Mutations in a minibinder against H/ACA ribonucleoprotein complex subunit 2

The target was eukaryotic H/ACA ribonucleoprotein complex subunit 2, with the sequence: MDNKKGEKTEEKSRAWPKADNQMQKQILDLCNQAVLYKQLKKGANESTKSLNRGVADLIILAADTEPLEIILHLPLLCEDKNVPYVYVGKQADLGRACGVSRNIVAAVILHHPDSQLQSQINEMKDKVEQLLL

The starting minibinder had the sequence: DPEKYDIPAGILDLIREMLNGLDRDDPRAMAVLRQMRRILELLEEVARHDPEAQRRIADLQRRVAAAIAELQ

Predicted structure:
């Protein structure tokens, strides 16, 4: 029976917090709705800008981003700005939910004062905040 | 291959600047420190072949751990 170095540990989740399958579907549905209401921006740069401008309600990240470190500043900024953030599994799924055929590594749902999505956004923020505890 | 990418120098600078300016009385301070700890652990794996980055990470890890201990 061989004990091989380097293969004993399950890969720790590099992308924390990660939504389970049911929550991921709800997050992606909300992203699709936010596109229709023009309350979504795509990309790590747009997400950073939105966080710095104080207009970000929720940050969605793709856990299969390679290399992952290109988006790791976003969770840190979110904690600093008190904005909920969560990983979904695949950038292809996030891209599709955002209405594009390309991969998307990060997206931001924007705060609008009169949003018709406000109750849905608030509900998702509450669920994501429970993951962040 | 995750080993082919260098650590982004900017994220270590960001962590250092945020840690230097962190208000320990802010109720969010613990959450920020925990995220710093998580990111530093991830960067440690990426930096296993970069001794200078390893030294920067280790220094920040010590400072973050000390700050967490003070707040608990």
């Amino acid at each position: 029976m061989d004990n091989k170095k380097g293969e004993k540990t399950e890969e720790k989740s590099r992308a924390w917090p990660k939504a389970d399958n049911q929550m991921q579907k709800q997050i992606l549905d909300l992203c699709n709705q936010a596109v229709l209401y023009k309350q979504l921006k795509k990309g790590a740069n747009e997400s950073t800008k939105s966080l710095n401008r104080g207009v970000a309600d929720l940050i969605i990240l793709a856990a299969d981003t390679e290399p992952l470190e290109i988006i790791l500043h976003l969770p840190l900024l979110c904690e600093d700005k008190n904005v909920p953030y969560v990983y979904v599994g695949k950038q292809a799924d996030l891209g599709r939910a955002c209405g594009v055929s390309r991969n998307i590594v990060a997206a931001v749902i924007l705060h609008h004062p009169d949003s018709q999505l406000q109750s849905q956004i608030n509900e998702m923020k509450d669920k994501v905040e429970q993951l962040l505890l | 291959d995750p080993e082919k990418y260098d650590i982004p120098a900017g994220i270590l600078d960001l962590i250092r600047e945020m840690l230097n300016g962190l208000d320990r009385d802010d109720p969010r301070a613990m959450a920020v420190l925990r995220q710093m700890r998580r990111i530093l652990e991830l960067l440690e794996e990426v930096a296993r072949h970069d001794p200078e980055a390893q030294r920067r990470i280790a220094d920040l890890q010590r400072r973050v751990a000390a700050a967490i201990a003070e707040l608990q």

All structures and binding effects described here were computed, and none was measured.

The first candidate carried Ile39Thr in binder helix 2, where isoleucine had rested against target Leu72 and Leu76. Next to the starting design, this variant was predicted to bind far better, and it became the running best. Thr39 kept only the Leu76 contact, but binder Leu14 now reached target His73, binder Ile15 met target Leu76, and binder Arg28 hydrogen-bonded to the backbone of target Glu79. The smaller side chain may have let both helices settle more closely.

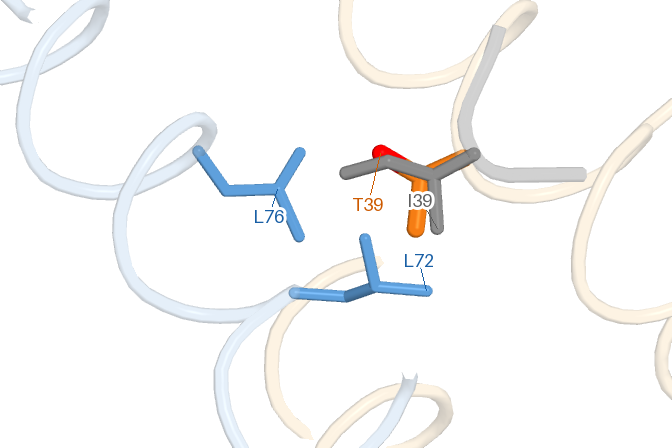
Ile39Thr near target Leu72 and Leu76, with the old side chain gray, the new one orange and target residues blue. Here and below, any dashes link polar atoms that lie close in one sampled model; the text goes by what most predictions agree on, which may be fewer bonds.

Val32Ile, Gln35Arg and Leu42Gln were then combined in helix 2. Val32 had touched target Glu79, and Leu42 target Arg14 and Leu72. Gln35 had lain against target Pro75, Leu76 and Glu79 while hydrogen-bonding to Tyr85. The combination was predicted to be a large setback. Those contacts persisted, and Arg35 and Gln42 added hydrogen bonds to the target backbone at Trp16 and Arg14, respectively. Burying more polar groups may have cost more than the bonds returned.

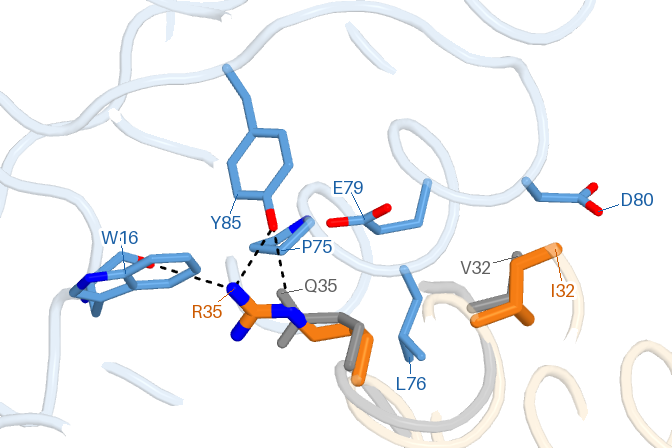
Gln35Arg and Val32Ile with target Trp16, Pro75, Leu76, Glu79 and Tyr85.

Glu45Asp shortened an acidic helix 2 residue that had no stable contact with the target. As a result, predicted affinity roughly held, and the running best stayed in place. Asp45 also made no stable contact, which probably explains the tolerance.

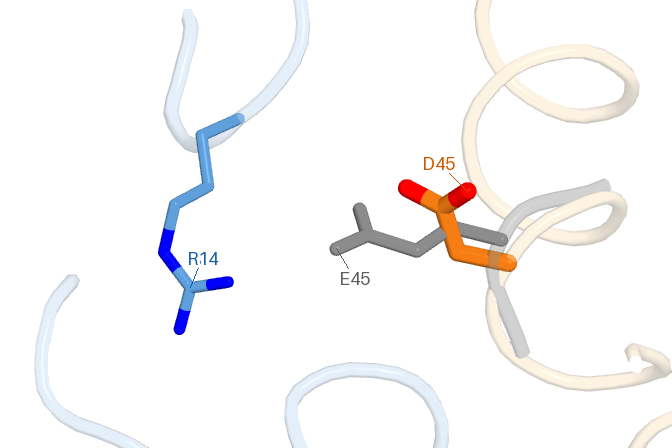
Glu45Asp with target Arg14.

Gln35Phe put an aromatic ring in place of the binder amide that had bonded to target Tyr85. The mutation was notable for severely impairing predicted binding. The binder could no longer be placed reliably on the target. Phenylalanine cannot make that hydrogen bond, and its rigid ring may have fitted poorly beside target Pro75 and Leu76.

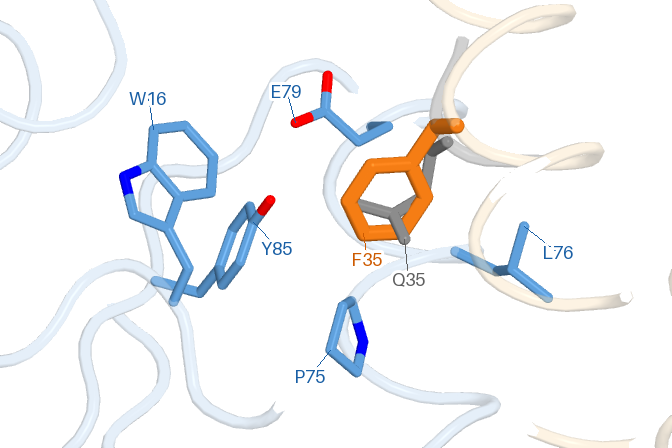
Gln35Phe with target Trp16, Pro75, Leu76, Glu79 and Tyr85.

The next candidate joined Ile15Trp in helix 1 with Val32Tyr and Gln35Arg. Ile15 had touched target Leu76, Val32 target Glu79, and Gln35 both of these as well as Pro75 and Tyr85. As a variant of the running best, it was modelled as a far weaker binder. No dependable arrangement emerged, possibly because three larger side chains crowded the same target helix.

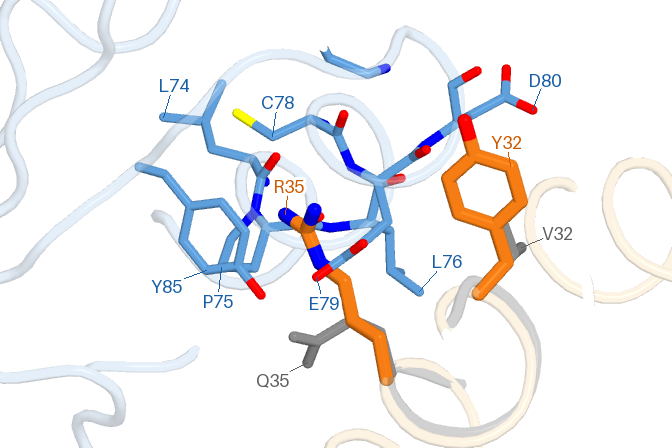
Gln35Arg and Val32Tyr, laid onto the earlier design's pose, with target Pro75, Leu76, Glu79, Asn82 and Tyr85.

Gln35Met exchanged the binder's hydrogen-bond partner for target Tyr85 for a flexible, nonpolar residue of similar size. This variant's predicted affinity decreased. Met35 still lay against target Pro75, Leu76, Glu79 and Tyr85 but made no hydrogen bond, suggesting that filling the space supplied only part of what glutamine offered.

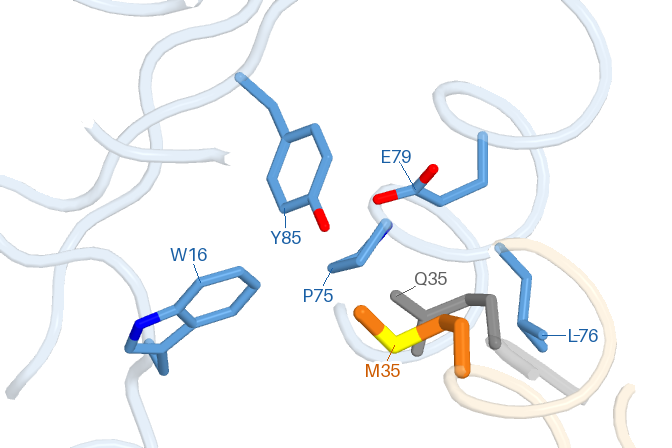
Gln35Met with target Trp16, Pro75, Leu76, Glu79 and Tyr85.

Pro8Arg, Ile15Phe and Val46Asn were made together. Pro8, in a binder loop, had lacked a stable contact, whereas Ile15 had met target Leu76 and Val46 target Glu69. Next to the running best, the variant was predicted to bind far worse. Arg8 formed a salt bridge and Asn46 a hydrogen bond with Glu69, and Phe15 stayed on Leu76. However, binder Leu14 lost target Leu76 and Leu77, and binder Thr39 moved from target Leu76 to Leu72, which binder Leu43 also engaged. The polar gains apparently did not offset this disturbed hydrophobic packing.

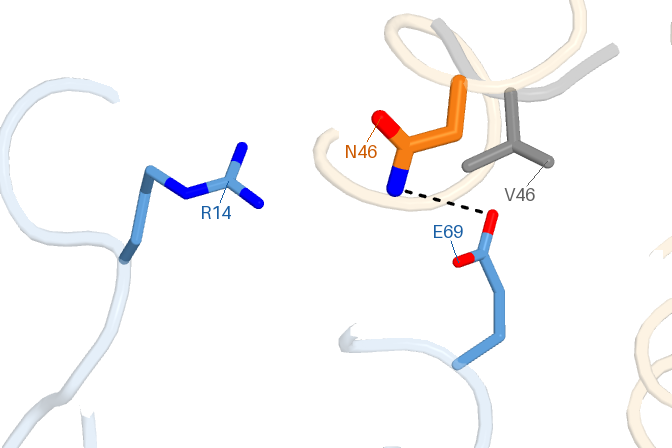
Val46Asn with target Arg14 and Glu69.

Arg38Trp, Thr39Trp and Val46Ile replaced helix 2 residues that had touched target Trp16, Leu76 and Glu69, respectively. By prediction, the set was a major setback. Its position on the target was uncertain. Tryptophan may have been too bulky at binder position 39, although its effect was not isolated.

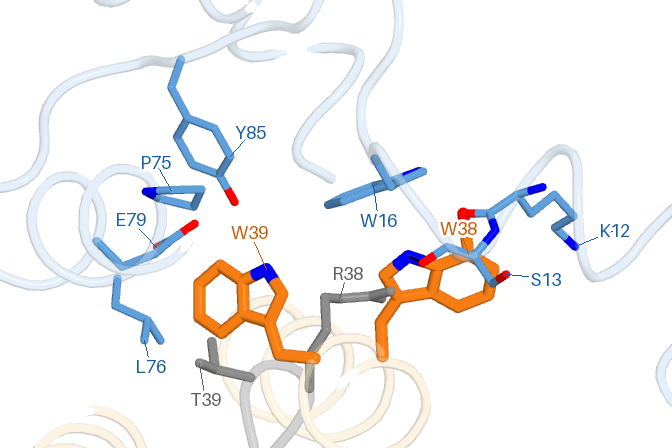
Arg38Trp and Thr39Trp with target Trp16, Pro75, Leu76, Glu79 and Tyr85.

Another candidate combined the loop mutation Asp6Gly with Thr39Lys and Glu45Lys. Of the original residues, only Thr39 had held a stable contact, with target Leu76. As a result of these mutations, computed affinity fell sharply. No reliable complex was obtained. A long, charged lysine facing the target's leucines was a plausible cause, but the other changes may have contributed.

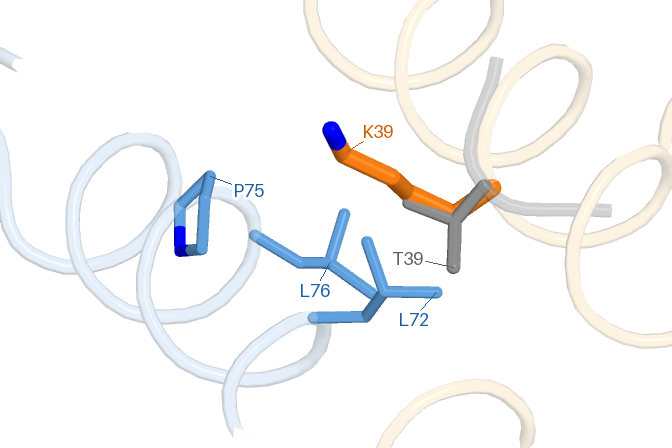
Thr39Lys with target Leu72, Pro75 and Leu76.

Arg38Ile altered only the binder residue that had lain against target Trp16. It merited attention because it greatly impaired modelled binding. Ile38 still touched Trp16, and binder Thr39 gained target Leu72, so the contacts did not explain the loss. Arginine's flat, charged end may suit an indole ring better than a short, branched side chain does.

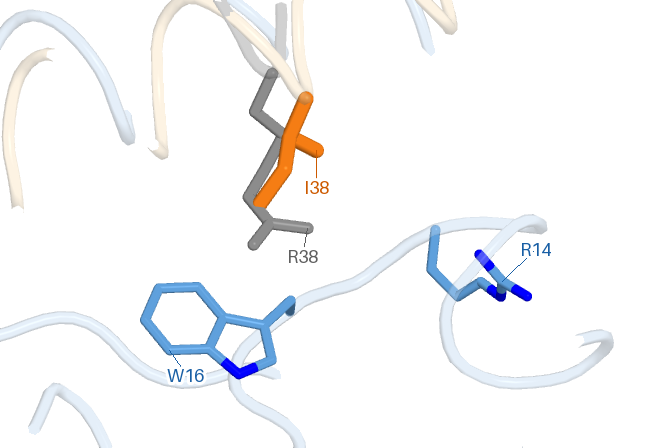
Arg38Ile with target Arg14 and Trp16.

Leu14Phe enlarged a helix 1 residue that had nestled against target His73, Leu76 and Leu77. This variant of the running best was expected to be a weaker binder. Phe14 retained both leucines but lost His73, suggesting that a flat ring followed this surface less well than an aliphatic chain.

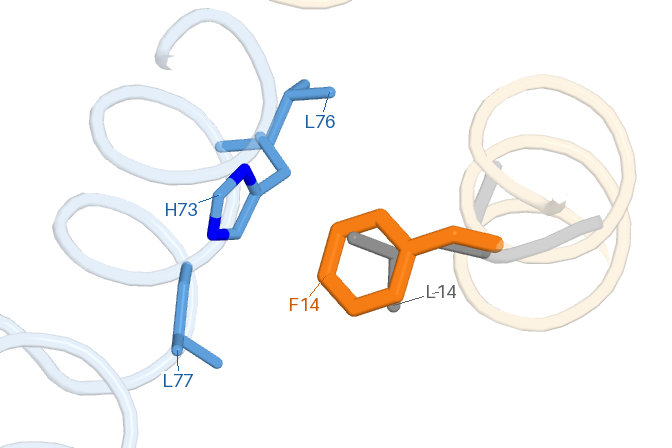
Leu14Phe with target His73, Leu76 and Leu77.

Arg28Lys changed a helix 2 residue that had touched target Asn82 and hydrogen-bonded to the target backbone at Glu79 and Asp80. The variant's predicted affinity was about maintained, and arginine was kept. Lys28 simply rested against Asp80. The backbone bonds thus seemed dispensable, at least while a positive charge remained near these acidic residues.

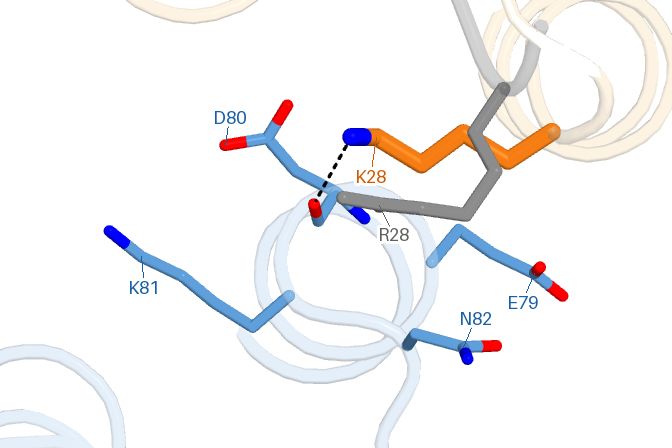
Arg28Lys with target Glu79, Asp80, Lys81 and Asn82.

Arg28Met, Gln35Trp and Leu43His came next. Arg28 had bonded to the target backbone and Gln35 to target Tyr85, while Leu43 had only grazed target Glu69 and Leu72. Compared with the running best, the candidate was computed to bind far worse. Its placement was too uncertain to assign contacts. The result resembled that of Gln35Phe, consistent with a poor fit for rings at that position, though no single mutation could be blamed.

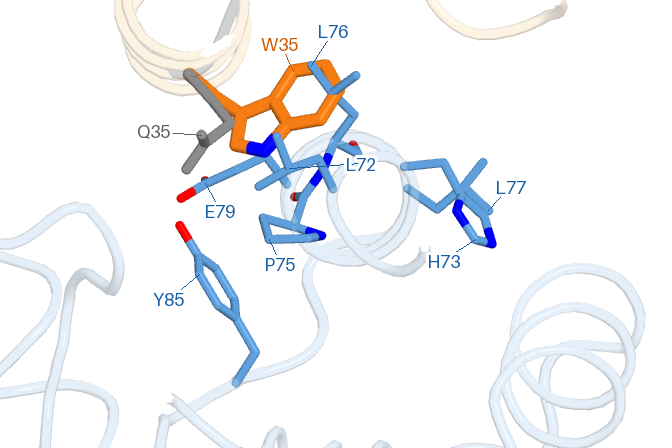
Gln35Trp, laid onto the earlier design's pose, with target Leu72, Pro75, Leu76, Glu79 and Tyr85.

Ala31Arg, Leu42Tyr and Glu45Asp were combined along helix 2. Ala31 had scarcely reached target Glu79, Leu42 had touched target Arg14 and Leu72, and Glu45 had lacked a stable partner. The set was predicted to be an improvement, and all three mutations entered the running best. Arg31 formed salt bridges with target Glu79 and Glu129 and lay against Leu132. Tyr42 kept leucine's contacts, added target Leu68 and Glu69, and hydrogen-bonded to the latter. Binder Arg28 lost its bond to the backbone of target Asp80. Since Glu45Asp alone had been neutral, the gain probably came from Arg31, Tyr42 or both reaching the target's carboxylates.

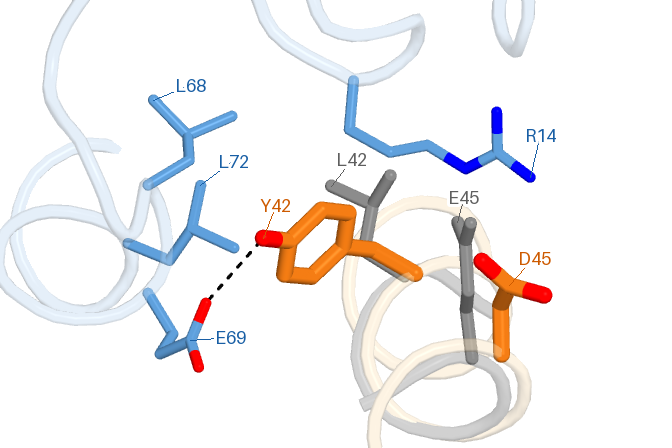
Leu42Tyr and Glu45Asp with target Arg14, Leu68, Glu69 and Leu72.

Gln35Arg, Tyr42Leu and Ile57Val were made on this new background. Gln35 had bonded to target Tyr85 and Tyr42 to target Glu69, while Ile57 in helix 3 had made no stable target contact. As a variant of the running best, this was a weaker binder in the predictions. Leu42 gave up target Leu68 and Glu69, whereas Arg35 kept the Tyr85 bond and added one to the backbone of target Trp16. Losing tyrosine may have mattered, but every candidate containing Arg35 had also fared poorly.

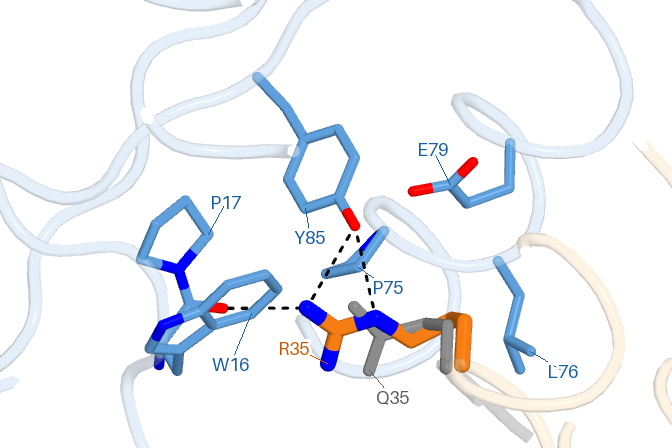
Gln35Arg with target Trp16, Pro75, Leu76, Glu79 and Tyr85.

Leu14Met replaced the binder leucine lying against target His73, Leu76 and Leu77. It was of interest because it hardly moved predicted binding, and it was not carried forward. Met14 preserved all three contacts, probably because its flexible chain could adapt where phenylalanine's ring could not.

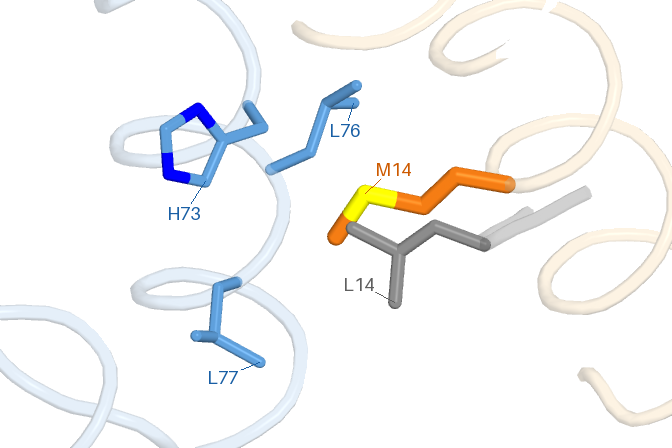
Leu14Met with target His73, Leu76 and Leu77.

Val32Ile, this time alone, added a carbon to a binder residue touching target Glu79. The variant's computed affinity was essentially maintained, and valine stayed. Ile32 kept that contact, although binder Leu14 lost target Leu77. This suggested that the earlier large loss with Val32Ile owed more to Gln35Arg, Leu42Gln or their combination.

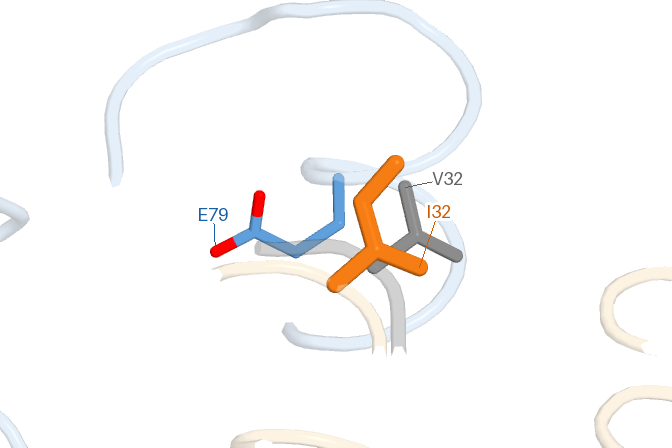
Val32Ile with target Glu79.

The best design overall carried Ala31Arg, Thr39 in place of Ile39, Leu42Tyr and Glu45Asp, and it was predicted to bind far better than the start, with a confidently modelled interface. Its sequence was: DPEKYDIPAGILDLIREMLNGLDRDDPRAMRVLRQMRRTLEYLEDVARHDPEAQRRIADLQRRVAAAIAELQ

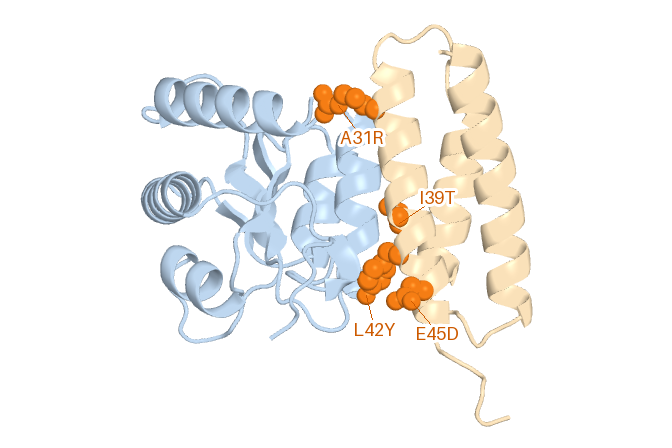
The whole final complex, with the target pale blue, the binder pale orange and side chains that differ from the start as orange spheres.

Taken together, the predictions favored aliphatic coverage of target Leu72, Leu76 and Leu77, supplied by binder Ile11, Leu14, Ile15 and Met18. Leucine or methionine suited position 14 better than phenylalanine. On binder helix 2, they favored a small threonine at 39 against target Leu76, glutamine at 35 bonding to target Tyr85, and arginine at 38 against target Trp16. Around this center, the preferred design paired arginine at 31, bridging target Glu79 and Glu129, with tyrosine at 42, bonding to target Glu69 alongside binder Val46. Arginine or lysine served at binder position 28, and valine or isoleucine at 32. The predictions argued against replacing binder Gln35 or Arg38 and, less directly, against bulky or charged residues at 39 and polar contacts gained at the expense of packing on target Leu76.